# Tuning an antibody against an L7ae-like ribosomal protein

The target is a 50S ribosomal protein L7ae-like protein from Eubacteriales, possibly just one domain of it. The site is a patch of helices with neighbouring loops and strands, where nonpolar side chains lie among several lysines.

Target sequence: MTDELVSLIKSSDKVVGTKQVIKAIMDGTLRCVIVSDDADGYMVDKVEKAAKSANVKVYHTASMVELGKVCGIEVAALTAGIKK

The binder is an antibody Fv with a heavy chain (HC) and a light chain (LC). Numbering runs sequentially along each chain rather than following an antibody scheme.

Starting design: VH: QVQLQQSGAELSKPGASVKMSCKASGYTFTDYNIHWIKQRPGQGLEWIGYISTDENEMEYNQNFKDKATLTADKSSSTAYMELSSLTSEDSAVYYCARLQAPESYWGQGTTLTVSS VL: DIQLTQSPSSLAVSAGDNVTMSCKSSQSLMLDYLKMNALAWYQQKPGQSPKLLIYWAKRLQSGVPDRFTGSGSGTDFTLTISRVQVEDLAIYYCHQGYSEKTFGGGTKLEIK

Folding the sequences together gives this model.
């Protein structure tokens, strides 16, 4: 994960978790989505398909644990969305 | 206000290449993808592809992957499309657009005429 | 390759009429997990760039009059314009974002 992406995540309003991210994609409130490559492939594929269909920018990170930490939560995060 | 300002009209010969530009203003350029769309005279719209403006990752319509090359310059907030091996079929208006629903911002279009 | 077939190719109506136009997809555009269709409608007035009217098949874009209505699901979609006005003269395109993003051939609306 780049320092620029980490800074963006830490300084932005965000949604965390698959259901919340998908809802936000449908509502059009996100400027980007982050997915963790070590997450359950079924759920990651659903988020990525939804984001690409809505033309939402998708970033990949290697680690759910790192994404959770950067988002300021005490659990691993499969995905997060950065609000507009 | 978000604006996409495209370069001026182009007149080219068959077999040549052309590069057109799309300058973004009113938002952070690297936050959004730029899409390119073709429209031949009196015909419909064709999606060419998009570029991820921060990572220079591209996705192309299969029909355009050997025709179009997309690039972006972060320092000037400008996306570019180069068309190679021009034929009369490439004569069209070309749009750049920021398309992330519900938002839809389009440039004014660049007209390319390919004539012998 | 998802093909979108629009009909009719053109129509002419009087101001105040209601109109309906069709977009048919060669494959379902339903995203199963979302239960939403990756289908949008664009309006292109003469000499202008396209403008988004409707996304997710049925959601109206901000600033678009509510006389525009999107309906349908799966492979069959409809754009309805009630009480057509002179400024609605345009070509209307459907667009799918499900896979490889394609546009329909368009429906040209003329006002008598």
């Amino acid at each position: 994960m780049t320092d620029e992406l980490v800074s963006l995540i830490k300084s932005s309003d965000k949604v965390v978790g698959t259901k919340q991210v998908i809802k936000a994609i449908m509502d059009g409130t996100l400027r980007c989505v982050i997915v963790s490559d070590d997450a359950d492939g079924y759920m990651v594929d659903k988020v990525e398909k939804a984001a690409k269909s809505a033309n939402v920018k998708v970033y990949h990170t290697a680690s759910m644990v790192e994404l959770g930490k950067v988002c300021g939560i005490e659990v691993a995060a499969l995905t997060a969305g950065i609000k507009k | 206000q978000v604006q996409l300002q495209q370069s001026g009209a182009e007149l080219s010969k068959p077999g040549a290449s052309v590069k057109m530009s799309c300058k973004a203003s009113g938002y952070t350029f690297t936050d959004y993808n730029i899409h390119w769309i073709k429209q031949r005279p009196g015909q419909g719209l064709e999606w060419i592809g998009y570029i991820s403006t921060d990572e220079n990752e591209m996705e192309y319509n299969q029909n355009f992957k050997d025709k179009a090359t997309l690039t972006a310059d972060k320092s000037s907030s400008t996306a570019y499309m180069e068309l190679s091996s021009l034929t009369s079929e490439d004569s069209a208006v070309y749009y750049c657009a920021r398309l992330q629903a519900p938002e839809s911002y389009w440039g004014q279009g660049t007209t390319l005429t390919v004539s012998s | 390759d998802i093909q979108l077939t629009q009909s009719p190719s053109s129509l002419a109506v009087s101001a105040g009429d209601n109109v309906t136009m069709s977009c048919k997809s060669s494959q379902s555009l339903m995203l199963d997990y979302l239960k939403m269709n990756a289908l949008a409608w664009y309006q292109q007035k003469p000499g202008q760039s396209p403008k988004l009217l409707i996304y997710w098949a049925k959601r109206l874009q901000s600033g678009v009059p509510d006389r525009f209505t999107g309906s349908g699901s799966g492979t069959d979609f409809t754009l309805t314009i009630s009480r057509v006005q002179v400024e609605d003269l345009a070509i209307y395109y459907c667009h799918q974002g499900y896979s490889e993003k394609t546009f329909g051939g368009g429906t040209k609306l003329e006002i008598k």

All structures and binding effects here are computed predictions, not measurements. Each mutant is built on, and compared with, the best design so far, called the working design.

## HC Q100T

HC Q100T is predicted to be severely damaging. In the starting design, this CDR-H3 glutamine hydrogen-bonds to the backbone of target L30 and rests against target R31, N55 and V56. Threonine is shorter and may not span that gap in this setting. The mutant cannot be placed reliably on the target, however, so its contacts are unknown.

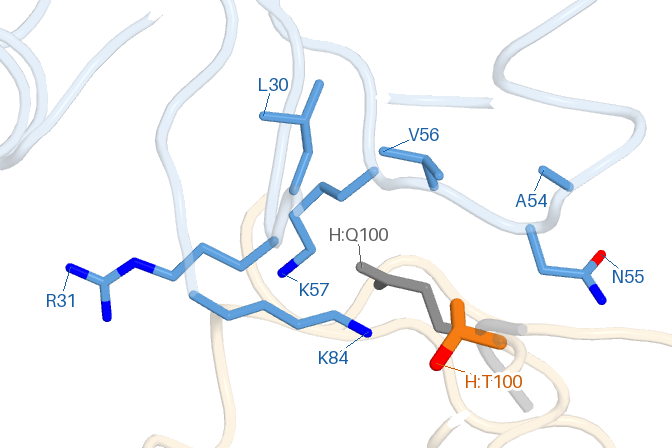
HC Q100T laid onto the earlier pose near target L30, R31, N55 and V56, with the old side chain gray, the new one orange and target residues blue. Dashes in these pictures mark polar contacts in a single prediction; a bond that most other predictions lack is treated as absent in the text.

## HC D54T

The HC D54T mutant is a far poorer predicted binder. The CDR-H2 aspartate forms a salt bridge with target K57 and both touches and hydrogen-bonds to target Y59. Threonine removes the only salt bridge to K57 at this stage, which may explain the loss, though again there is no trustworthy pose to inspect.

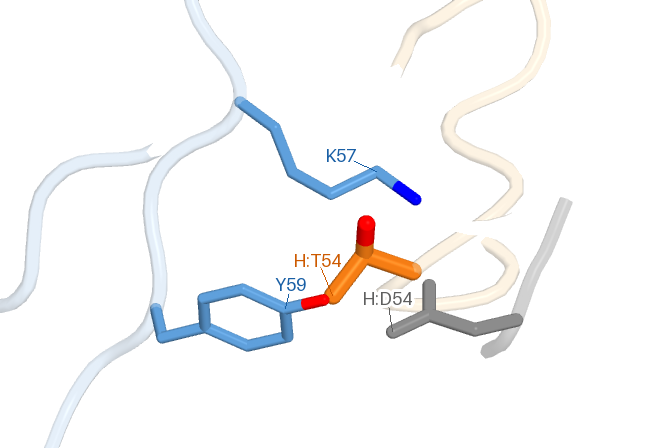
HC D54T laid onto the earlier pose beside target K57 and Y59.

## LC L34D

LC L34D is predicted to be strongly deleterious. The CDR-L1 leucine nestles against target I22, M26 and A50, a nonpolar helical surface. The mutant's binding mode is uncertain, but a carboxylate there would probably give up water without finding a charged partner. The starting design stays in place.

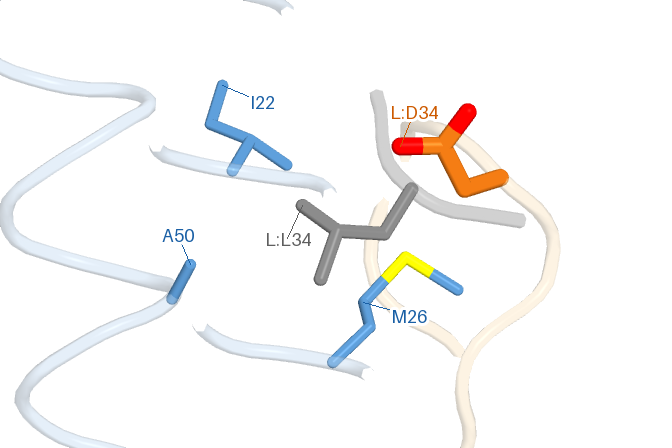
LC L34D with target I22, M26 and A50.

## HC N33D

HC N33D is predicted to be advantageous and gives a new working design. The CDR-H1 asparagine only grazes target K57, whereas aspartate forms a salt bridge with it. HC S52 also gains a hydrogen bond to that lysine, while the backbone of HC T30 loses one and HC E103 loses its packing against target K84. The likely benefit is a complementary charge with almost no change in shape.

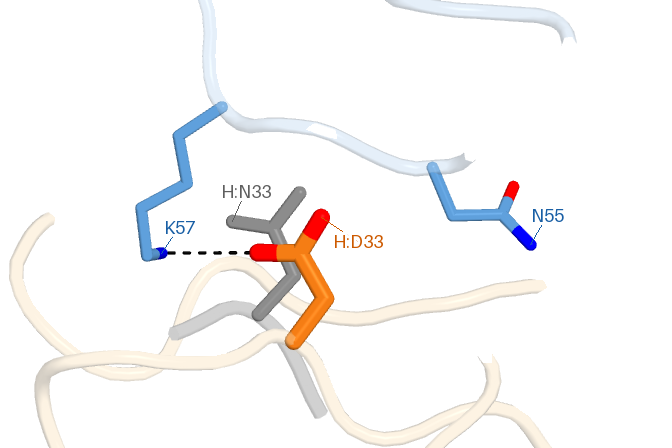
HC N33D with target N55 and K57.

## HC D54E and LC L34I/Y98L

Combining HC D54E with LC L34I/Y98L gives a poorer predicted binder. HC E54 only brushes target K57 and Y59, without the aspartate's salt bridge and hydrogen bond. LC I34 keeps target I22 and M26 but misses A50. LC L98 gives up the tyrosine's contact with target K49 and hardly reaches S53, and the backbone bond from LC G97 to that serine disappears. With three replacements at once, none can be singled out.

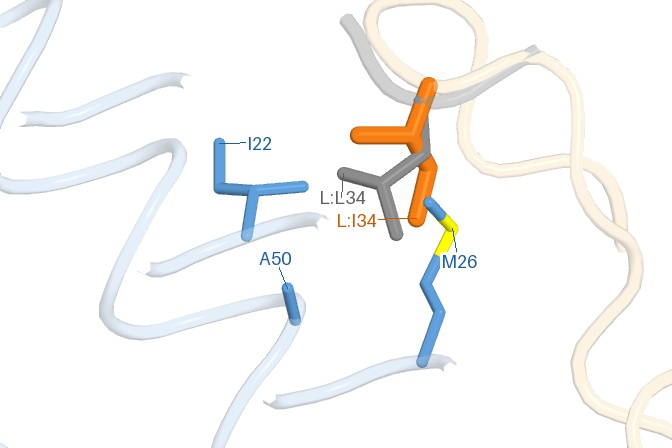
LC L34I with target I22, M26 and A50.

## LC Y33N

LC Y33N is inferior by the score. The CDR-L1 tyrosine lies across target T18, I22, M43 and K46. Asparagine exchanges all of that for a hydrogen bond to target Y42, and neighbouring LC L34 loses touch with target A50. A small polar group seems a poor substitute for nonpolar coverage here.

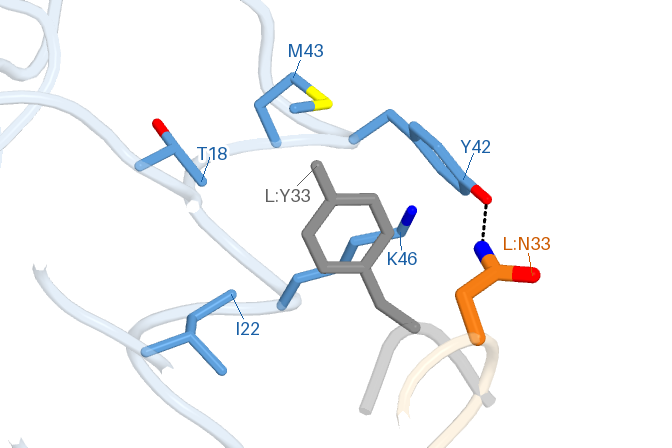
LC Y33N with target T18, I22, Y42, M43 and K46.

## LC Y55P

The framework replacement LC Y55P is predicted to be deleterious. Tyrosine makes only glancing contact with target M26, and proline has no lasting contact at all, so the effect is probably indirect. Proline may disturb the support for nearby loops: LC L34 loses target A50, and HC R98 ends up near the like-charged target K84, although HC A101 gains contacts with target A54.

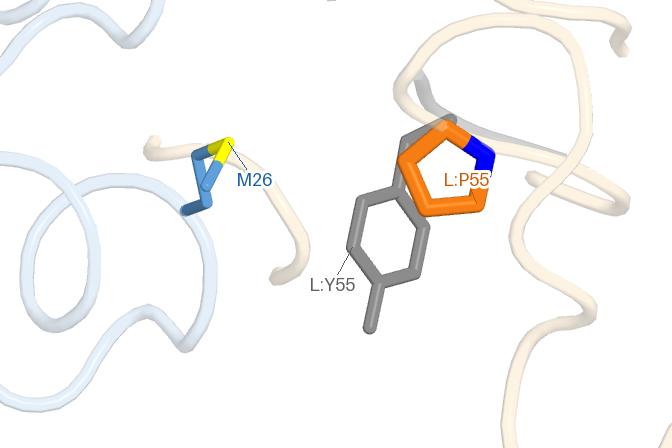
LC Y55P with target M26.

## LC Y33L

LC Y33L yields a better predicted binder and is carried forward alongside HC N33D. Leucine keeps the tyrosine's contacts with target I22, M43 and K46, and trades T18 for V47. Next door, LC D32 gains a salt bridge to target K46, and LC L31 reaches target S53. Taken with the asparagine result, this suggests that the position needs hydrophobic bulk but not an aromatic ring.

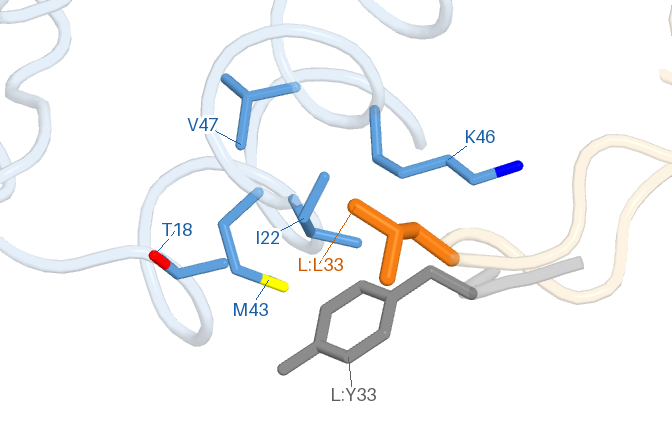
LC Y33L with target T18, I22, M43, K46 and V47.

## HC D54E

On its own, HC D54E is predicted to be neutral, and the working design keeps aspartate. The longer glutamate loses the salt bridge to target K57 and the hydrogen bond to Y59, barely meeting either residue. The contacts do not explain why this costs so little, though HC D33 may now cover the lysine. The result also hints that the LC replacements hurt the earlier triple mutant, albeit in a different background.

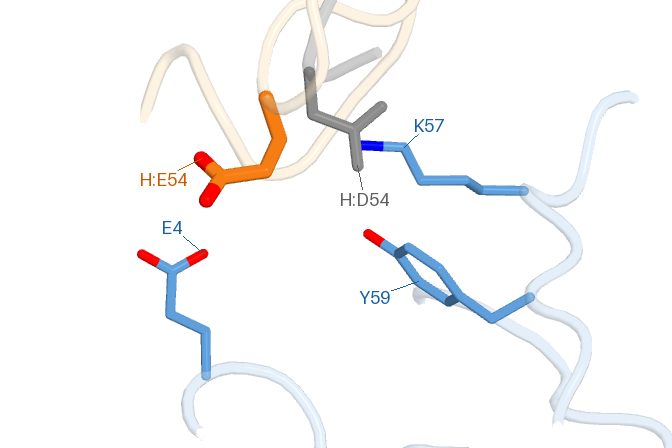
HC D54E with target E4, K57 and Y59.

## LC G97S

LC G97S is predicted to be beneficial and joins the working design. The CDR-L3 glycine hydrogen-bonds to target S53 through its backbone. Serine keeps that bond and adds another, from its hydroxyl to the backbone of S53. It appears small enough to add a polar contact without crowding the helix.

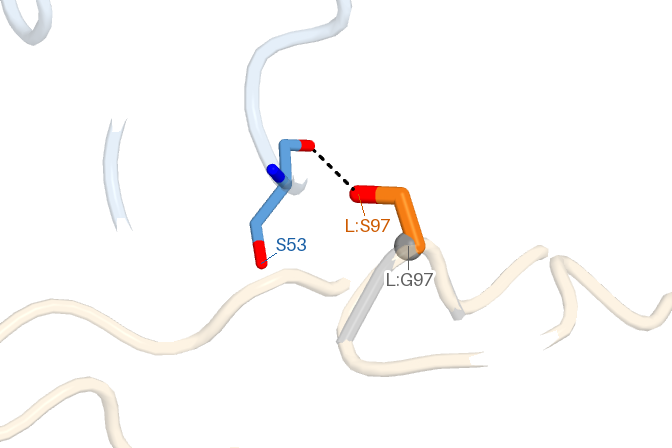
LC G97S with target S53.

## LC S97I

The LC S97I mutant is inferior by the score. Isoleucine retains the backbone bond and leans on target S53, but it has no hydroxyl for the second bond. Farther away, HC D31 loses its packing against target R31 and LC L33 loses target M43, suggesting that the branched side chain nudges the whole antibody.

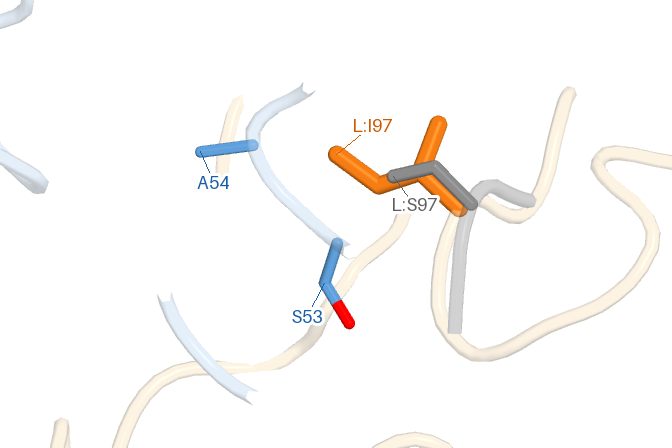
LC S97I with target S53 and A54.

## HC D54E/Q100T and LC M36A

Together, HC D54E/Q100T and LC M36A are predicted to be advantageous, and all three enter the working design. HC T100 gives up the glutamine's hydrogen bonds to target L30 and K84, bonds instead to the backbone of N55, and stays against V56. HC H35 also gains contact with target N55. LC A36 touches target M26, as methionine did.

HC E54 makes no persistent contact, and HC D33 loses its salt bridge. HC E55 takes over, pairing with target K57 and hydrogen-bonding to Y59. No single replacement can be credited. Q100T alone was severely damaging in the starting design, so its predicted effect evidently depends on the surrounding sequence.

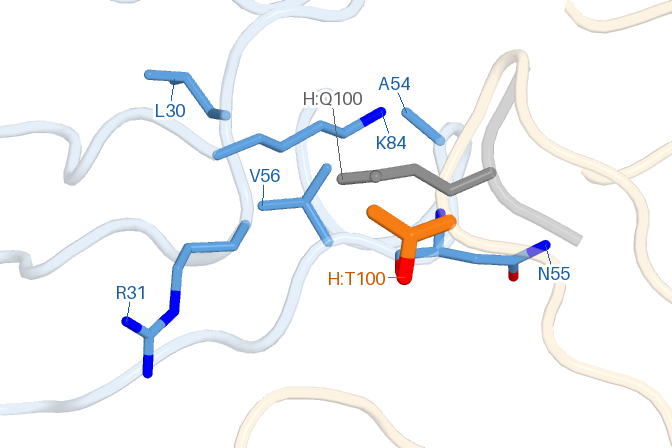
HC Q100T with target L30, R31, A54, N55, V56 and K84.

## HC M58T

HC M58T is predicted to be tolerated, with no clear gain, and is not kept. Neither methionine nor threonine at this CDR-H2 position stays in contact with the target, which fits the lack of change.

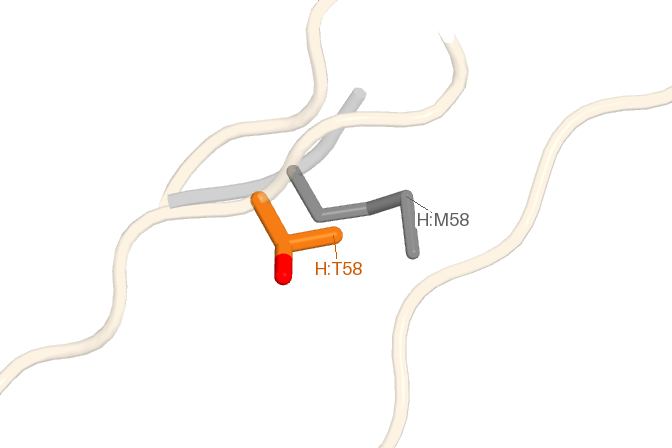
HC M58T, with no target residue close enough to draw.

## LC S97K

LC S97K is predicted to be highly damaging. Lysine keeps the backbone bond and the packing at target S53 but forfeits the hydroxyl's bond. Elsewhere, HC S52 and E55 lose their links to target K57, HC A101 loses its bond to target K84, and the HC T30 backbone regains K57. Size probably matters, as with isoleucine, and positive charge near a lysine-rich surface may add to the cost.

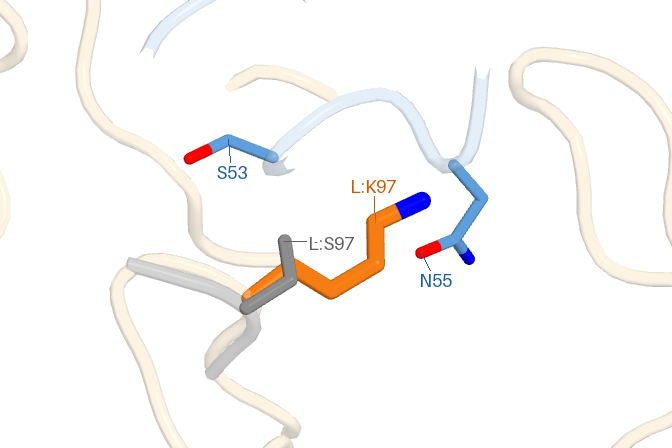
LC S97K with target S53 and N55.

## HC P102I

HC P102I makes a poorer predicted binder. Both side chains sit against target G28, so the local contact explains little. HC D31 and Y32 lose their packing on target R31, and HC H35 loses target N55, despite new hydrogen bonds to target K84 and S53 elsewhere. Proline may be holding CDR-H3 in a shape that suits its neighbours.

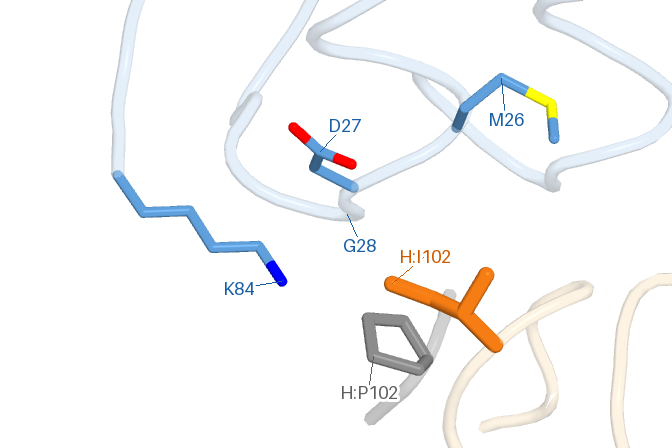
HC P102I with target M26, D27, G28 and K84.

## The resulting design

The best design overall carries HC N33D/D54E/Q100T and LC Y33L/M36A/G97S. It is a far better predicted binder than the start, and its interface is modelled with confidence.

Final design: VH: QVQLQQSGAELSKPGASVKMSCKASGYTFTDYDIHWIKQRPGQGLEWIGYISTEENEMEYNQNFKDKATLTADKSSSTAYMELSSLTSEDSAVYYCARLTAPESYWGQGTTLTVSS VL: DIQLTQSPSSLAVSAGDNVTMSCKSSQSLMLDLLKANALAWYQQKPGQSPKLLIYWAKRLQSGVPDRFTGSGSGTDFTLTISRVQVEDLAIYYCHQSYSEKTFGGGTKLEIK

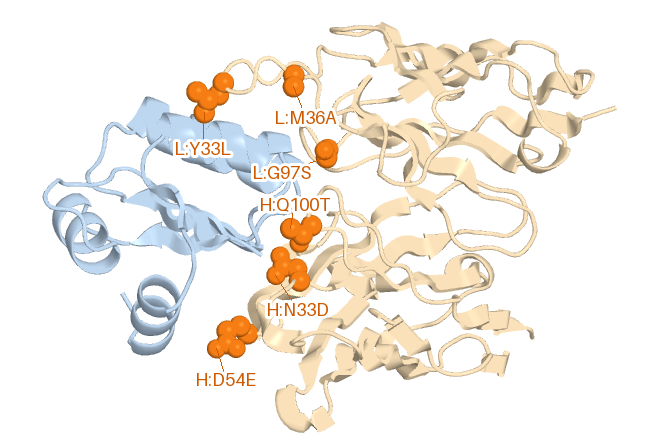
The final complex, with the target pale blue, the binder pale orange and the changed side chains as orange spheres.

## What this target wants

The predictions favor hydrophobic side chains on the helical patch formed by target I22, I25, M26, V47 and A50. Leucines at LC positions 33 and 34 cover it, helped by LC W56. At LC position 97, they favor a small hydrogen-bond donor, serine, facing target S53.

The target's basic residues call for acidic partners. HC D31 pairs with target R31, HC E103 with K84, and LC D32 with K46. Target K57 appears to want a carboxylate nearby, supplied in different designs by HC position 54, 33 or 55. Around target N55 and V56, the favored CDR-H3 keeps P102, with threonine at position 100 supported only in combination with other replacements.

The predictions argue against asparagine or aspartate on the hydrophobic patch, bulky or positive side chains at LC position 97, proline at LC position 55, and removing the only acid paired with target K57.